# Mutating a nanobody against a CRM domain-containing protein

The target was a CRM domain-containing protein from Verrucomicrobiota: MPTEITGSQKRQLRGLAQKLEPLLKIGKNGLSQAFIKSASETLDLHELVKVRFTEFKDERKELAKQLAEKTDAHLIAIVGHVAVFYRQNSDVEKRKIRLK

The starting nanobody, numbered sequentially, was: EVQVVESGGGLVQPGGSLRLSCAASGFTVTFSMVIIGWYRQAPGNQHERVAIILPADTTIYPDSVKGRFTISRDNAKNTGYLQMNSLKSEDTAVYYCATRDSFDKDEKFKYWGQGTQVTVSS

A model of the two together, with the target as the first chain:
């Protein structure tokens, strides 16, 4: 289970996310095992990751919730067709984001 | 042409179970890339989606049926299923299978069966 983050910390992460481009896209294959693995690896590298829904836009809220659960990440926000995820790297030396 | 036929409805006591089937034919894509939804409608109400299954067998349920209903499919038989457990009188409705090709640009369900009645009554 991911460590809880505060409302203030979520606001910080949303602000940081505004500057980011989506690194991942959910396409016609949905939440495949390959996509979930790729999302987890991307979270390890960047900690804060945007995912764009190119398919299944009507389902984006539930799919984002499921992706967060399957990657042990926090769902920070959904803005339009983009979901924002955060997962702190367990290796302190690899962390890029200092939550206030 | 695509044809969709539901079966498995009937009369059941509260707490009982039913399994609905959705036999589909005529799709030009592999069945694993067909999106299947189950909808229900009680008299005087709008259609309510009670389950959807997406590619990679991703499933989604509203809170009203979560934990009681399970959507699945057998791709070799071109058939979707809705397992309904712990049925309540509130589940009484006509149940419809709705399908679409995941490659369609329009995300609306296109092919619907004629419906099967489910009645939960003592």
């Amino acid at each position: 289970m991911p460590t809880e983050i505060t409302g203030s910390q979520k606001r910080q992460l949303r602000g940081l996310a505004q500057k980011l481009e989506p690194l991942l896209k959910i396409g016609k294959n949905g939440l495949s095992q390959a996509f979930i693995k790729s999302a987890s690896e991307t979270l390890d590298l960047h900690e804060l990751v945007k995912v764009r829904f190119t398919e299944f836009k009507d389902e984006r809220k539930e799919l984002a919730k499921q992706l967060a659960e399957k990657t042990d990440a926090h769902l920070i926000a959904i803005v339009g067709h983009v979901a924002v995820f955060y997962r702190q790297n367990s290796d302190v030396e690899k962390r890029k984001i200092r939550l206030k | 042409e695509v044809q969709v036929v539901e079966s498995g409805g009937g009369l059941v006591q509260p707490g009982g179970s039913l399994r609905l089937s959705c036999a589909a034919s005529g799709f030009t894509v592999t069945f694993s890339m067909v999106i299947i939804g189950w909808y229900r409608q009680a008299p005087g109400n709008q259609h309510e989606r009670v389950a959807i299954i997406l590619p990679a067998d991703t499933t989604i349920y509203p809170d009203s049926v979560k934990g009681r209903f399970t959507i699945s499919r057998d791709n070799a038989k071109n058939t979707g299923y809705l397992q309904m457990n712990s049925l309540k009188s509130e589940d009484t409705a006509v149940y419809y299978c709705a399908t679409r090709d995941s490659f369609d640009k329009d995300e609306k369900f296109k092919y619907w069966g004629q419906g099967t009645q489910v009645t939960v009554s003592s």

All structures and binding effects were computed rather than measured.

## L54->P + F103->L + E107->D

In the starting binder, our first reference, L54 rested against target F56 and L63, and F103 against target K28. Binder E107 hydrogen-bonded to the target's F56 backbone, near its acidic E55 and D58.

With these mutations included, the binder was predicted to fall far short of the reference. No reliable binding pose emerged, and no single mutation could be blamed.

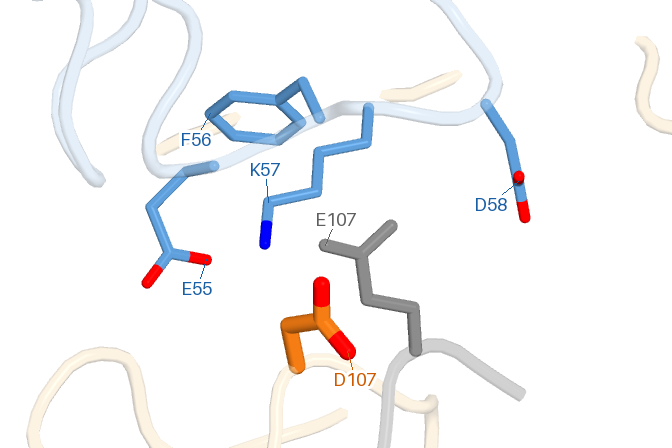
Binder E107->D (old side chain gray, new orange) beside target E55, F56, K57 and D58 (blue). In every panel, a dashed line is a polar contact in that particular model; the text goes by what most predictions agree on, which may be fewer bonds.

## L54->P + A56->D + E107->D

This variant repeated two mutations and replaced binder A56, which touched target S32.

Predicted affinity came out far lower, again without a convincing pose. The shared mutations were plausible culprits: proline restricts the backbone, and aspartate may be too short for glutamate's hydrogen bond.

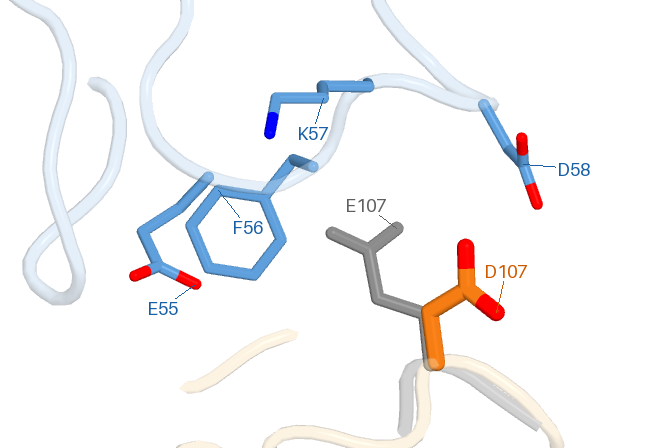
E107->D overlaid on the reference pose, near target E55, F56, K57 and D58.

## S102->Y + E107->I

Both original binder residues made hydrogen bonds involving backbone atoms, S102 with target K28 and E107 with target F56.

The modelled interface was far worse than the reference's, and its geometry uncertain. Isoleucine's side chain cannot hydrogen-bond, though tyrosine's bulk may also have interfered.

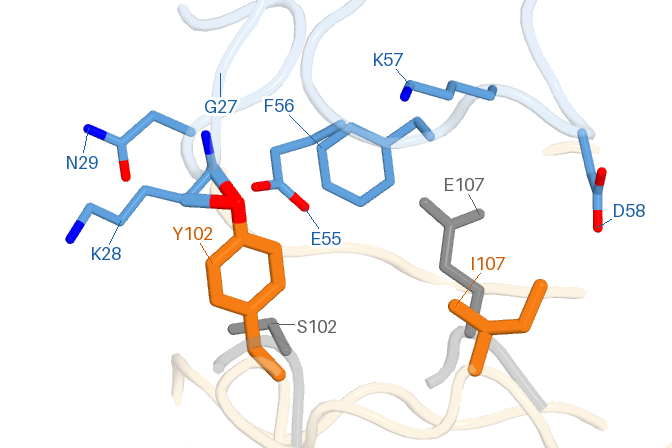
S102->Y + E107->I near target K28, N29, F56 and K57.

## F103->Y

Binder F103, in the CDR3 loop, lay against target K28.

This variant had higher predicted affinity and became the reference. Y103 kept the contact, while binder E107 gained packing against target F56. Tyrosine preserves the ring and adds a hydroxyl, which may suit the polar surroundings of a lysine.

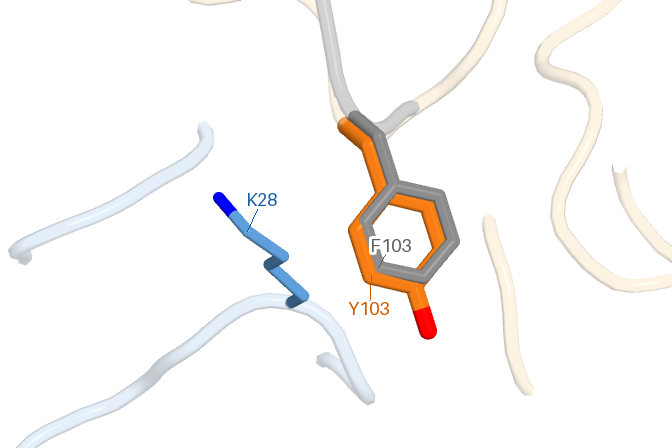
F103->Y beside target K28.

## L54->M + E107->S + K108->G

Binder L54 touched target F56 and L63, E107 now hydrogen-bonded to the backbone of target F56 and K57, and binder K108 had no consistent partner.

Taking on these mutations brought a large predicted loss of binding, with no dependable pose. Serine may have lacked reach, and glycine may have loosened CDR3.

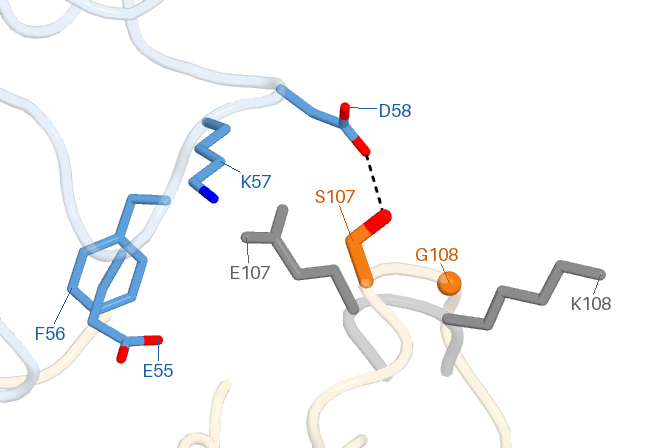
E107->S + K108->G near target E55, F56, K57 and D58.

## L54->Y + E107->F

Aromatic rings replaced two binder residues that contacted target F56.

Carrying this pair, the binder was expected to underperform the reference badly. It could not be placed with confidence, perhaps because the rings crowded the site or glutamate's hydrogen bonds were missing.

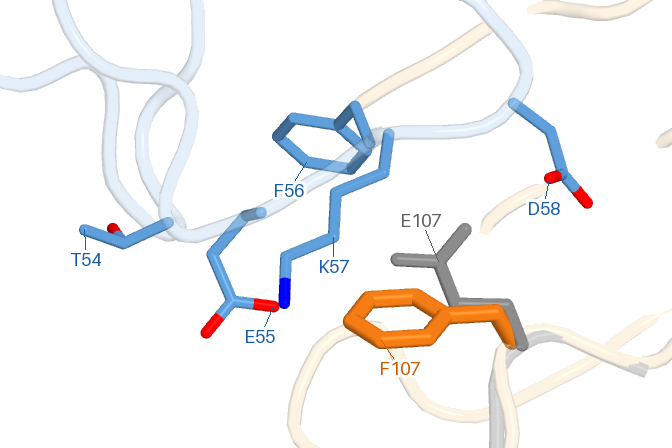
E107->F overlaid on the reference pose, near target T54 through D58.

## L54->T + E107->I

The same two neighbors of target F56 received side chains that branch close to the backbone.

This appeared to leave computed affinity far lower, with the pose unresolved. Threonine offers less hydrophobic surface than leucine, and removing binder E107's charge from an acidic neighborhood evidently did not offset whatever was lost.

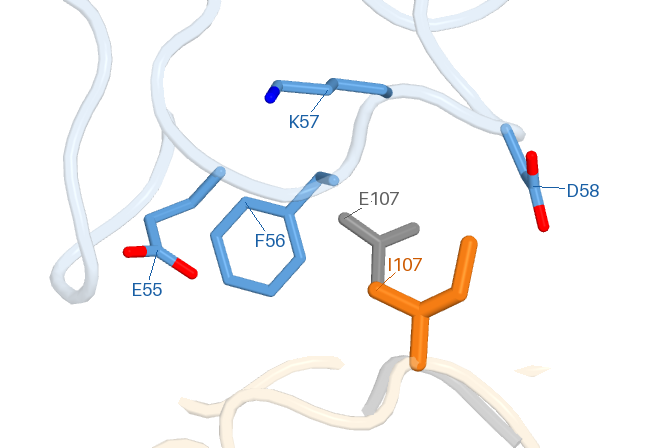
E107->I overlaid on the reference pose, near target E55, F56, K57 and D58.

## I52->Y + L54->Y + Y103->R

Binder I52 grazed target E59, while binder L54 met target F56 and L63, and binder Y103 met target K28.

The predicted interface was much poorer, with no trustworthy pose, even though binder E107 remained. Two tyrosines may have overfilled the space around CDR2, or arginine may have repelled the target's lysine.

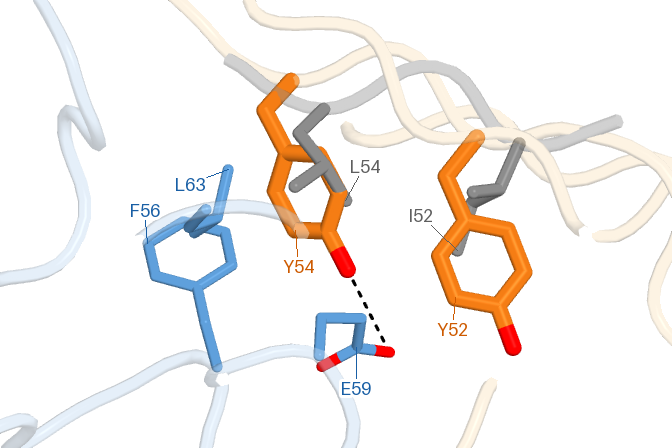
I52->Y + L54->Y near target F56, E59 and L63.

## S102->A + K105->D

In the reference, binder S102 only brushed target K28 and E55, and binder K105 made no lasting contact.

Predicted affinity rose, and both mutations joined F103->Y in the new reference. D105 formed a salt bridge with target K28, which A102 touched lightly. Packing was lost between binder M33 and target K28, and between binder E107 and target F56. The charge reversal plausibly helped, but it was never tested alone.

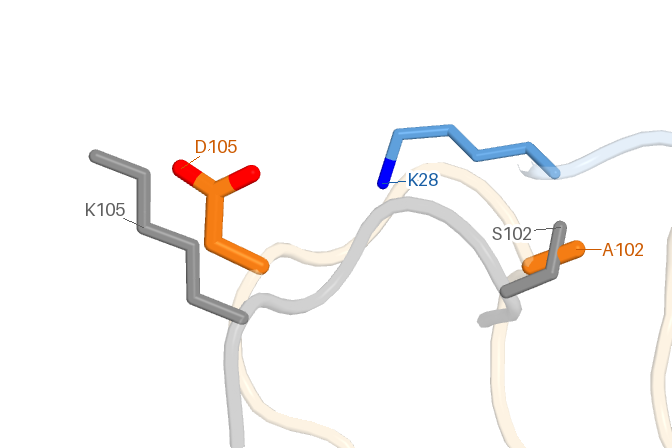
S102->A + K105->D beside target K28.

## F109->M

Binder F109, in CDR3, had no regular contact with the target.

Adopting methionine produced essentially no change in predicted binding, so the reference stood. M109 found no partner either, which probably explains the tolerance.

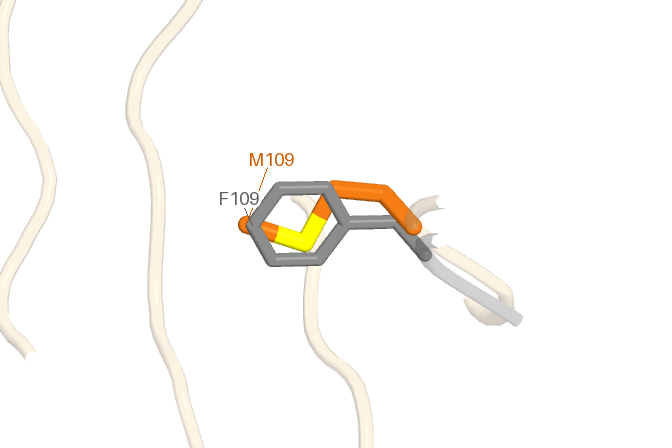
F109->M, with no target residue close enough to draw.

## T30->S + I35->V

In the binder's CDR1, T30 had no stable target contact, while I35 leaned on target F56.

With both mutations, the binder was predicted to track the reference closely, and neither was kept. V35 only skimmed target F56, suggesting some slack in this contact.

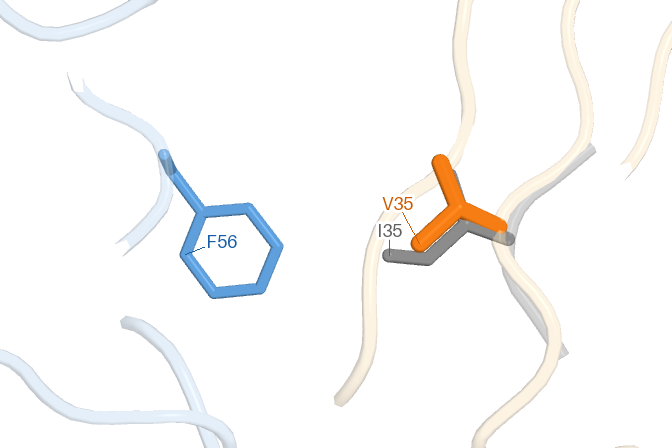
I35->V beside target F56.

## T30->S + F109->M

This variant combined mutations at two binder positions that did not consistently reach the target.

Modelled affinity seemed to stay where it was, and the reference was retained. Neither replacement engaged the target, which fit that result.

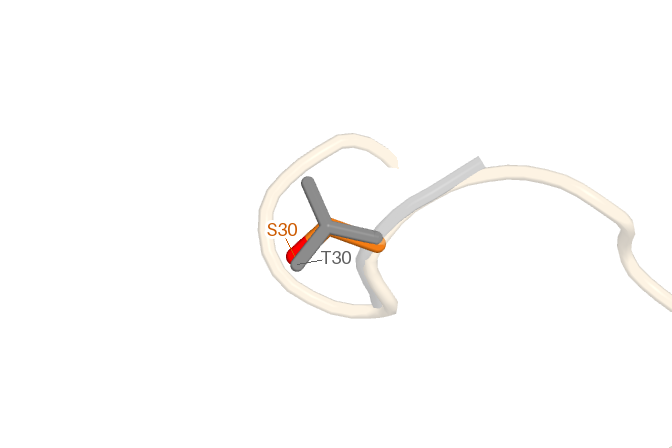
T30->S, with no target residue within drawing range.

## T30->S + D101->S + F109->M

The same pair returned with a mutation at binder D101, a CDR3 residue also lacking a steady partner.

The computed interface was better, and all three mutations entered the reference. None of the new residues held a target contact, but binder M33 regained packing on target K28, as did binder E107 on target F56. Since the pair alone was neutral, D101->S made the difference in this background, perhaps by letting the loop settle differently.

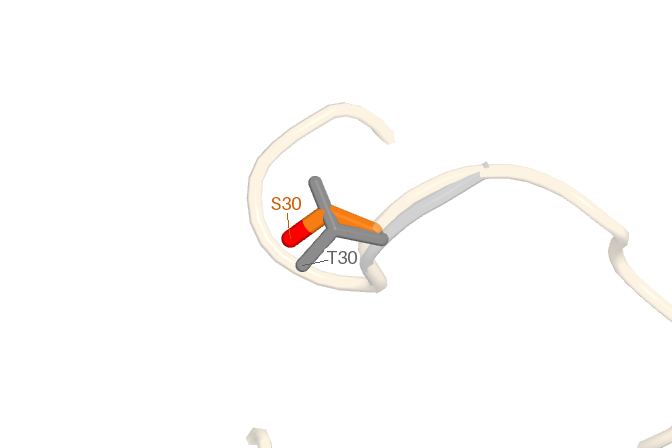
T30->S, with no target residue near enough to show.

## M33->Y + T58->N + R100->F

Binder M33 sat against target K28 and N29. Binder T58 grazed target L31, L63 and Q66, and binder R100 brushed target F56.

Making these changes caused a steep predicted loss of binding. Without a reliable pose, contacts could not explain it, although two added rings might have crowded the interface.

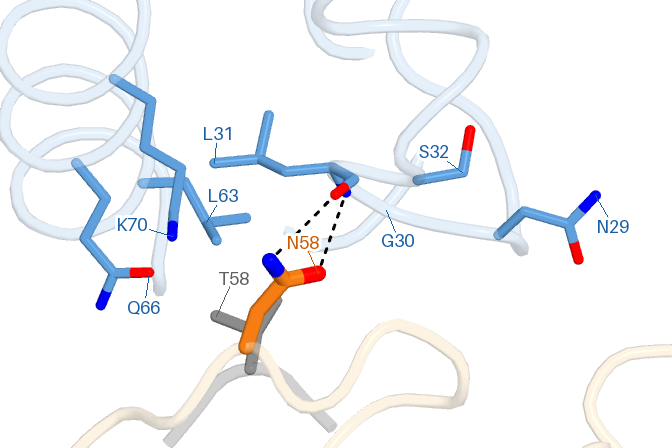
T58->N near target L31, L63, Q66 and K70.

## P55->Y

Binder P55, in CDR2, nestled against target N29 and F56.

With tyrosine there, the binder was predicted to trail the reference by a wide margin and had no clear pose. Proline's compact, rigid ring probably shaped the loop to fit a space too tight for tyrosine.

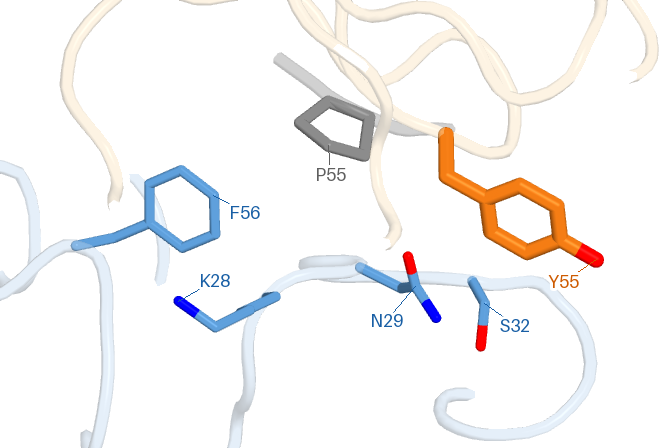
P55->Y among target K28, N29, S32 and F56.

## T58->F

Binder T58 made only glancing contact with target L31, L63 and Q66.

Phenylalanine left predicted affinity far lower and was not kept. The ring pressed against target L31, Q66 and K70, but neighboring binder T59 lost its backbone hydrogen bond to target Q66. The extra bulk likely pushed CDR2 out of position against the target's helix.

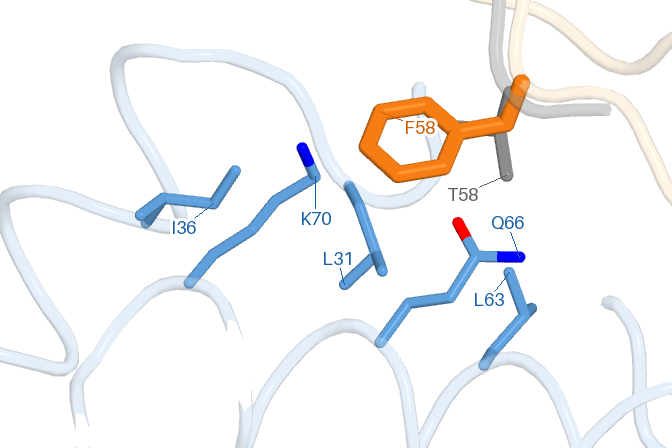
T58->F among target L31, I36, L63, Q66 and K70.

## What this target wants from a binder

The best design carried T30->S + D101->S + S102->A + F103->Y + K105->D + F109->M. It had a confidently modelled interface and was predicted to bind far better than the start.

Its sequence was: EVQVVESGGGLVQPGGSLRLSCAASGFTVSFSMVIIGWYRQAPGNQHERVAIILPADTTIYPDSVKGRFTISRDNAKNTGYLQMNSLKSEDTAVYYCATRSAYDDDEKMKYWGQGTQVTVSS

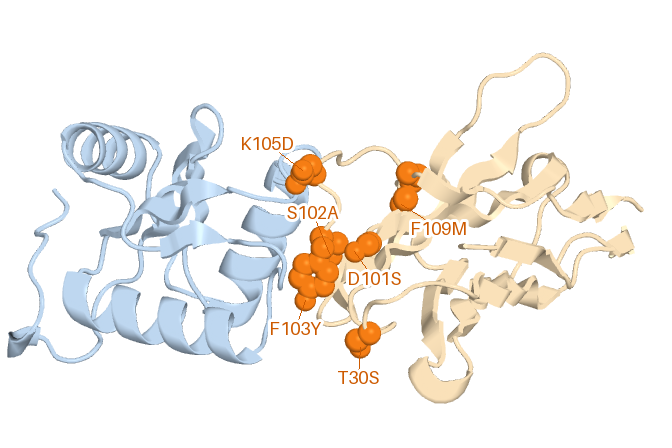
The final complex, with the target pale blue, the binder pale orange and mutated side chains as orange spheres.

The predictions favored compact hydrophobic side chains around target F56, supplied by binder I35, L54 and P55, with valine tolerated at 35. They also favored keeping binder E107, which reached the target's backbone despite nearby acids. Every variant altering binder L54 or E107 fared far worse, though neither was changed alone.

Around target K28, the favored binder offered a flexible M33, an aromatic Y103 and an acidic D105, with small residues at 101 and 102. It also retained R49's salt bridge to target E59, I60's packing on target E59 and E62, A56's contact with target S32, and T59's backbone hydrogen bond to target Q66.

The predictions argued against bulky rings in CDR2, most directly at binder positions 55 and 58. They favored leaving that loop intact and making modest changes in CDR3.